Mutational analysis of a minibinder designed against protein yippee-like

The target was protein yippee-like from jawed vertebrates (Gnathostomata), modelled with this sequence: MVKVTKSKTFQAYLPNCHRTYSCVHCRAHLANHDELISKSFQGSQGRAYLFNSVVNVGCGPAEERVLLTGLHAVADIYCENCKTTLGWKYEHAFESSQKYKEGKFIIELAHMVKDNGWE

The starting design was a 94-residue minibinder: PSLEAFIEEHIKAIEEVLKKLSPENFDKKSKFVRKKFKEVKTPEELIEIFKKILSGKGSSPVYILGDVDIDNPEQVKLAEAFKKIVEDLLKRLQ

Co-folded model of the target and the binder:
């Protein structure tokens, strides 16, 4: 069997391919570790992570706020399943140096648990 | 000191951070901040704003302490200095 078995063997021997973060209250999946951009943010309740994409997350209305790094339009985000507050989404960054945050999500560590694949 | 004096001291502290870390569009940001603080009519309202800033809880249009990159020493230093100013203002206003 020369041609095809390697993909199945490869899958079988990898530890979990996705490390996941889940809502602390209801355990709904929120994000994969592969989508993590930065661990280096400070949120309202301590450390926060910046993610490229999230799932099971609802957004409130975007509002302009002056943050340490300048004017942004942000929307509060919440777990779609249990409605607990999670953090915010950067809708728009008015400072050119901050454009990399646009469309990205902050979730505070106090609202997350590591769920799968962290072995 | 009057309520207006506390507000002006707070606005000046915000403007100093914005000049150092976010100088782009400073006039627009200064005008936005000053407009929001014109809505503050009582010491109790200002106290609540200071408490939100220090706790990081609740929505605030000026949320300086909520966007700190902890790997950036200048951001951390300025955020801590700003926090101390707000703590002093809160203590003096109460």
């Amino acid at each position: 069997m020369v041609k095809v078995t390697k993909s199945k063997t490869f899958q079988a021997y990898l530890p979990n391919c996705h490390r996941t973060y889940s809502c602390v209250h209801c355990r709904a999946h929120l994000a994969n570790h592969d989508e993590l951009i930065s661990k280096s943010f400070q949120g309202s309740q301590g450390r926060a992570y910046l993610f490229n994409s999230v799932v099971n997350v609802g957004c409130g209305p975007a509002e302009e706020r002056v943050l340490l790094t300048g004017l942004h339009a942000v929307a509060d985000i919440y777990c779609e399943n249990c409605k607990t507050t999670l953090g915010w989404k950067y809708e728009h960054a008015f400072e050119s140096s901050q454009k990399y945050k646009e469309g990205k999500f902050i979730i505070e560590l106090a609202h997350m648990v590591k769920d799968n694949g962290w072995e | 000191p009057s309520l207006e004096a506390f507000i002006e001291e707070h606005i000046k502290a915000i403007e100093e951070v914005l000049k150092k870390l976010s100088p782009e569009n400073f006039d627009k940001k200064s005008k936005f901040v000053r407009k929001k603080f014109k809505e503050v009519k009582t010491p109790e309202e200002l106290i609540e704003i200071f408490k939100k800033i220090l706790s990081g809880k609740g929505s605030s249009p000026v949320y300086i302490l909520g966007d700190v990159d902890i790997d950036n020493p200048e951001q951390v230093k300025l955020a801590e200095a700003f926090k101390k100013i707000v703590e002093d203002l809160l203590k003096r206003l109460q």

The site comprised the target's strand and loop residues from S40 to S44 and from E63 to H72, together with nearby positions including R47, W88, Y90, F94 to S96 and K101. All structures and binding outcomes described here were computed, not measured. Each variant was compared with the parent sequence, meaning the best design at that point.

The first variant, S59K, altered a binder loop serine that hydrogen-bonded to target R65. On this prediction, the mutation would strengthen binding. The lysine formed a salt bridge with target E63, and this pairing of opposite charges probably outweighed the lost hydrogen bond. S59K entered the parent sequence.

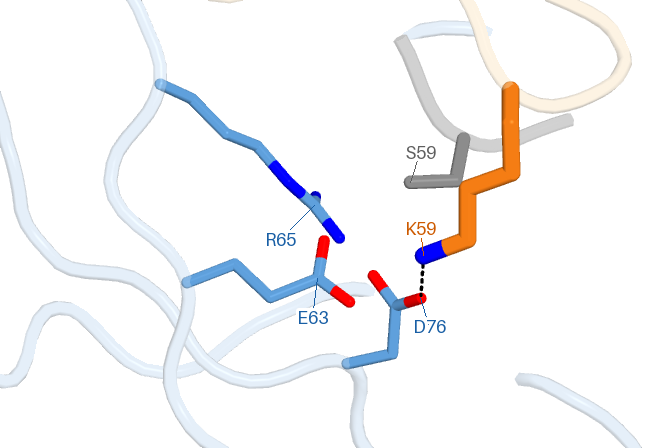
S59K near target E63, R65 and D76, with the old side chain in gray, the new one in orange and target residues in blue. Each close-up shows one of several predicted models, with close polar atoms joined by dashes; the text counts only contacts that most of the models share.

V62I added a methyl group to a binder loop valine that only grazed target V66. Following the mutation, the modelled complex was less stable, and the parent was retained. The isoleucine did pack against V66, but binder V33 stopped doing so, suggesting that one hydrophobic contact had merely displaced another.

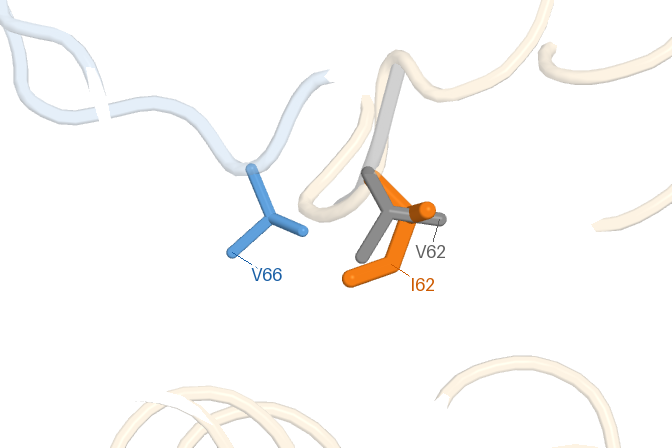
V62I beside target V66.

S55F replaced a serine in the binder's third helix that lay at the fringe of target S44. With phenylalanine swapped in, the design was predicted to be a weaker binder and was set aside. The ring came no closer to packing on S44, while contacts were lost between binder S22 and target E95 and between binder A79 and target L68. The added bulk apparently found nothing to bury itself against.

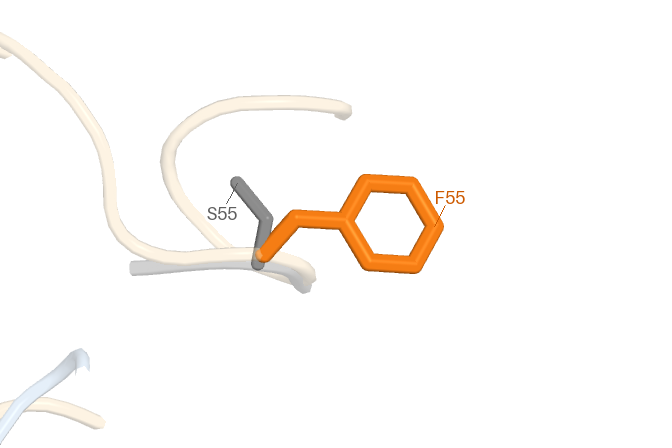
S55F, with no target residue close enough to be drawn.

L65Y changed a binder loop leucine in marginal contact with target Q42 and G43. Checked in silico, it looked like a downgrade and was not kept. The tyrosine only skimmed those residues and target S44, and binder K57 and A79 lost their packing on target Q45 and L68, respectively. The larger ring may have unsettled the loop without making a firm contact of its own.

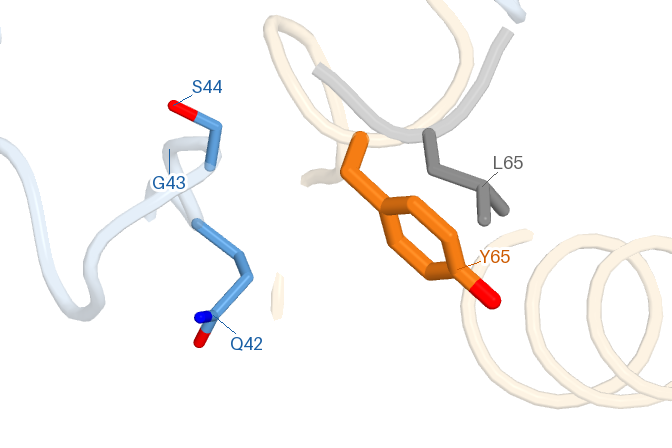
L65Y near target Q42, G43 and S44.

V17L enlarged a valine in the binder's first helix that packed against target L68. The prediction was for weaker binding, so valine stayed. Leucine still reached L68, but binder A79 no longer did, which hinted that the space around this target side chain was already well filled.

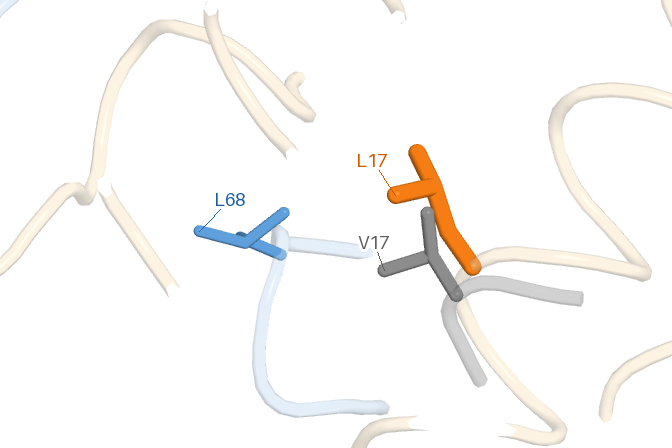
V17L beside target L68.

S22Q+G56V altered two binder loop residues, a serine resting against target E95 and a glycine whose backbone hydrogen-bonded to target S44. The computed complex was far less stable, and the pair was rejected. The valine preserved the backbone bond, and the glutamine hydrogen-bonded to the backbone of target L68, T69 and G70. However, binder V17, L18 and L21 all lost their packing on target V66 or L68. The new polar contacts seemed a poor exchange for hydrophobic burial, although neither mutation could be blamed individually.

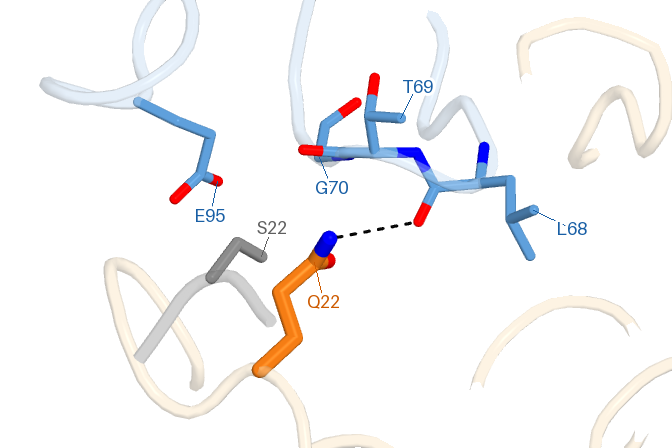
S22Q near target L68, T69, G70 and E95.

G66L+A81E combined a change at a binder loop glycine, lying loosely against target Q42, G43 and W88, with one at a fourth-helix alanine that had no steady target contact. With both swapped in, the design was expected to be a stronger binder. The leucine packed against target G43, S44 and W88, and neighbouring binder D67 gained a backbone hydrogen bond with target Q42, while E81 made no steady contact. Filling the space left by glycine was a plausible explanation, but the mutations were not tested separately. Both were carried forward.

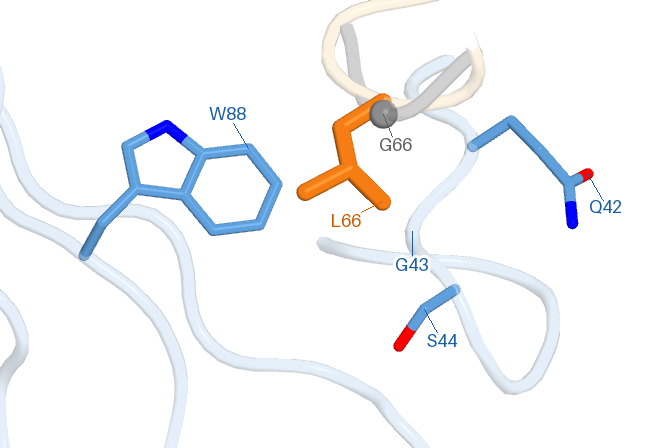
G66L near target Q42, G43, S44 and W88.

S22A removed the hydroxyl from the binder loop serine, which in this parent made only slight contact with target E95. In the model it looked like an upgrade, and it joined the parent sequence. The alanine packed against E95, and binder D69, Q75 and A79 gained packing on target F41, T69 and L68, respectively. A small nonpolar side chain may have let the binder settle more closely.

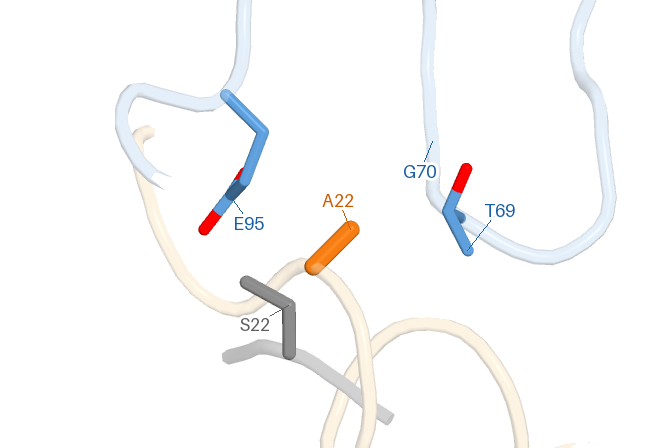
S22A near target T69, G70 and E95.

F32P replaced a phenylalanine in the binder's second helix that packed against target E64, V66 and L71. On this prediction, binding would be far weaker, and the parent stood. Proline made no steady contact, and binder V17, L18 and V33 lost their hold on target L68 or V66. The mutation removed a broad hydrophobic surface and probably distorted the helix too, since proline cannot donate a backbone hydrogen bond.

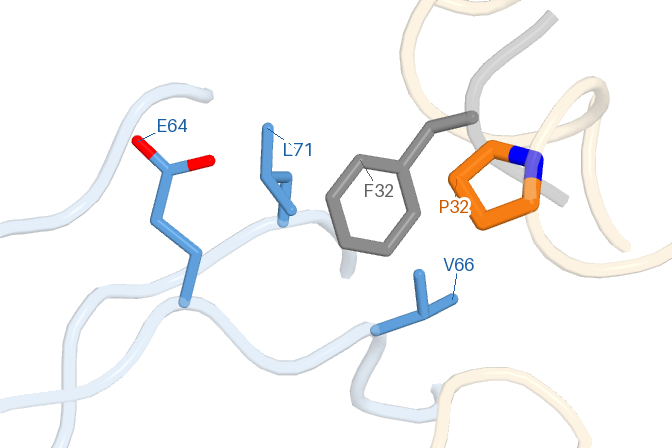
F32P near target E64, V66 and L71.

I64P introduced proline in place of a binder loop isoleucine that packed against target L68. The modelled complex was about equally stable, and the mutation was not adopted. Proline only brushed target V66, L67 and L68. The isoleucine contact therefore appeared dispensable, perhaps because several other binder residues covered L68.

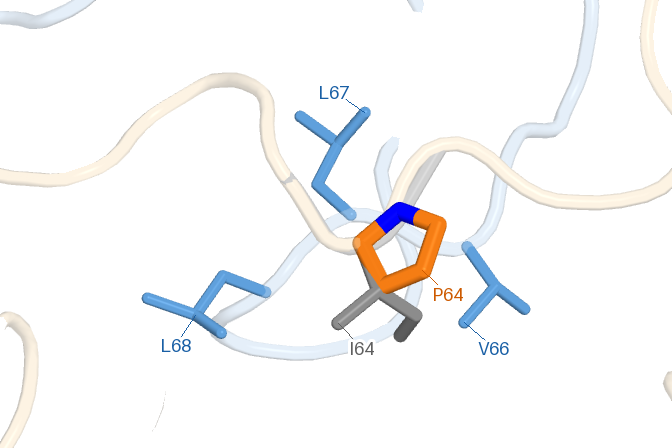
I64P near target V66, L67 and L68.

L21D placed an acid in the binder's first helix, where leucine had packed against target L68. The design emerged as a far weaker predicted binder and was discarded. Aspartate scarcely reached target L68 or T69, binder V17 lost L68, and binder E24 lost its packing and backbone bond with target E95. A short, charged side chain was presumably ill suited to this hydrophobic patch.

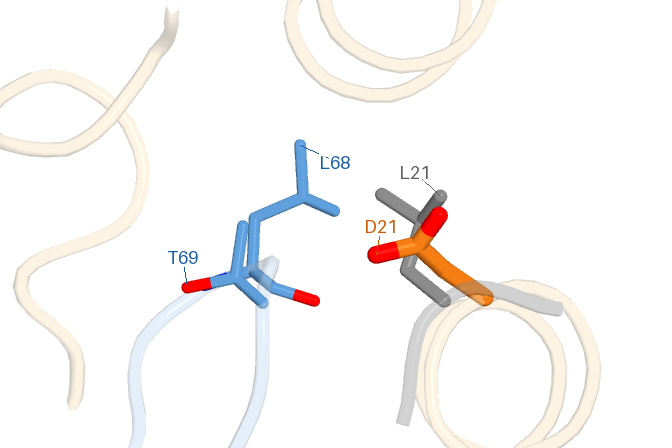
L21D near target L68 and T69.

A79L enlarged an alanine in the binder's fourth helix that also packed against target L68. The computation indicated a large downgrade, so alanine was kept. Despite its size, leucine made no steady target contact, and binder D67 and V68 lost a backbone bond and a packing contact, respectively, with target Q42. There was probably too little room for it, so that the nearby binder strand shifted.

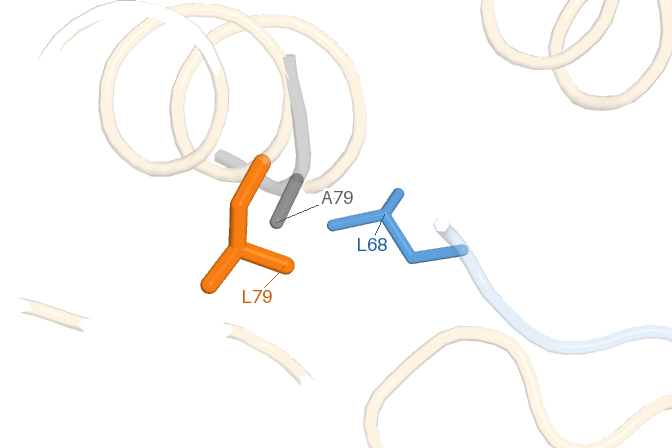
A79L with target L68.

E24K+I64P paired the loop proline, again replacing the isoleucine on target L68, with a charge reversal at binder E24. This loop glutamate packed against target E95 and hydrogen-bonded to it through the backbone, and it also bonded to both the backbone and side chain of target S96. Predicted binding was far weaker, and neither mutation was kept. Lysine barely reached E95 and made no bonds to S96, while proline again made only glancing contacts. Because I64P alone had been neutral, E24K was the likely cause. The glutamate's hydrogen bonds seemed to matter more than its repulsion from E95.

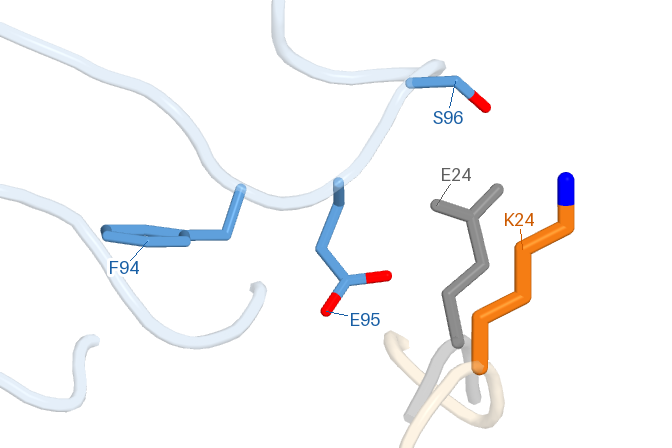
E24K near target F94, E95 and S96.

K20E+L21V changed adjacent residues in the binder's first helix, a lysine without steady target contact and the leucine on target L68. Following these mutations, the computed complex was less stable, and the parent was unchanged. E20 likewise made no steady contact, while V21 packed against target T69 instead of L68. Binder D69, Q75 and A79 also lost packing contacts. Valine may have been too short to reach L68, although a contribution from K20E could not be excluded.

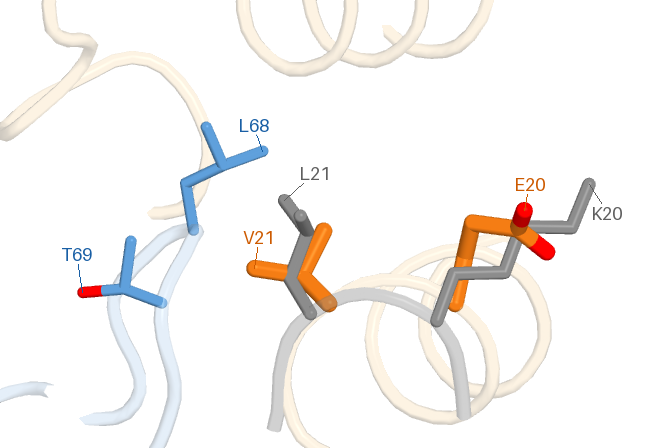
L21V and K20E, with target L68 and T69.

L21V+I64P replaced two binder residues that both packed against target L68. The result was a weaker predicted binder, which was not pursued. Valine again moved to target T69, proline made only marginal contacts, and binder D69 and Q75 lost packing on target F41 and T69. Given that I64P alone had changed little, this reinforced the inference that position 21 needed the reach of leucine as well as its hydrophobicity.

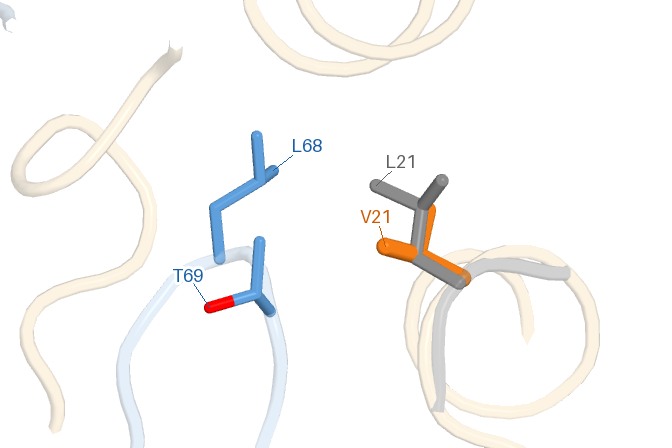
L21V near target L68 and T69.

K59S+Y63K restored the original serine in place of the binder lysine that paired with target E63. It also replaced a binder loop tyrosine that packed against target R65 and L67 and shared a backbone hydrogen bond with target V66. In silico this looked like a large downgrade, and it was rejected. The complex could not be modelled with confidence, so no new contacts could be assigned. Loss of the salt bridge, loss of the ring and a new positive charge near R65 might each have contributed.

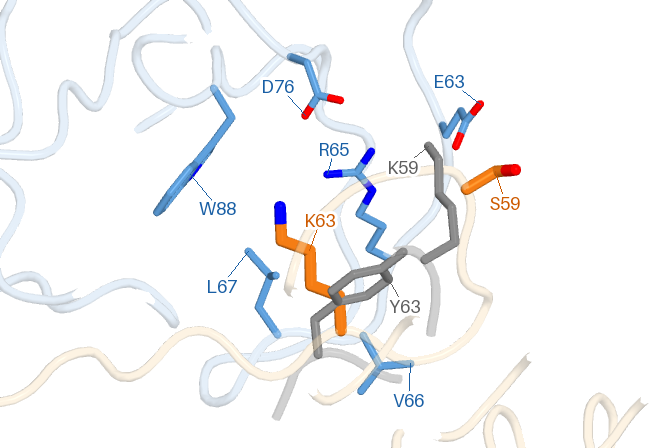
Y63K and K59S, with target E63, R65, V66, L67, D76 and W88.

Y63S changed only that binder tyrosine, removing the ring that lay against target R65 and L67. On this prediction, binding would be far weaker, so tyrosine was retained. Serine barely contacted target V66, and the backbone bond was gone. Binder I64 and L65 gained packing on target L67, but binder L66 lost target G43 and S44, and binder D67 lost its backbone bond with target Q42. The ring thus appeared to hold the whole loop in position.

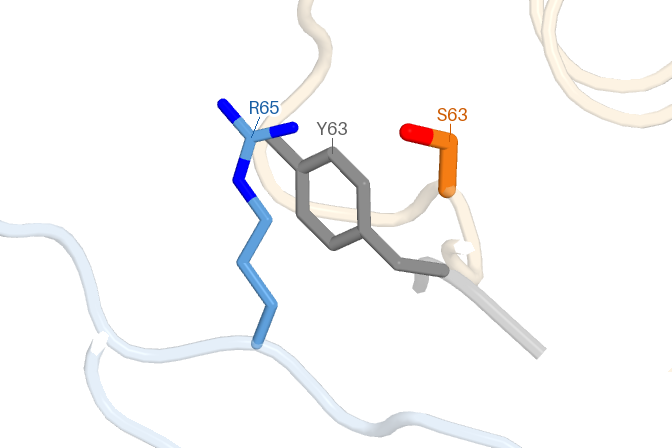
Y63S with target R65, showing the old binder laid onto the new pose.

The best design overall carried S22A+S59K+G66L+A81E. It was predicted to bind far better than the starting design, with a confidently modelled interface, and had this sequence: PSLEAFIEEHIKAIEEVLKKLAPENFDKKSKFVRKKFKEVKTPEELIEIFKKILSGKGKSPVYILLDVDIDNPEQVKLAEEFKKIVEDLLKRLQ

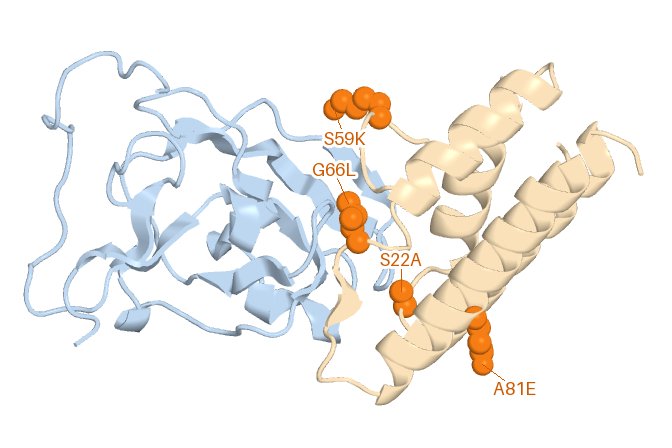
The final complex, with the target in pale blue, the binder in pale orange and side chains differing from the start as orange spheres.

Taken together, the predictions favored a closely fitted hydrophobic surface over target V66 and L68. On the binder, this meant valine at 17, leucine at 21, phenylalanine at 32 and a small alanine at 79, supported by L18 and V33, whereas I64 was replaceable. Along the adjoining loop, they favored lysine at 59 opposite target E63, tyrosine at 63 against target R65 and L67, and probably leucine at 66 against target G43 and S44. Binder D67 to I70, never mutated, supplied backbone bonds to target S40 and Q42, with D67 also forming a salt bridge to target K101. Near target E95 and S96, the preferred binder residues were alanine at 22 and a hydrogen-bonding glutamate at 24. The predictions argued against extra bulk at binder positions 17, 55, 62, 65 and 79, a shorter or charged residue at 21, proline at 32, charge reversal at 24 and removal of the ring at 63.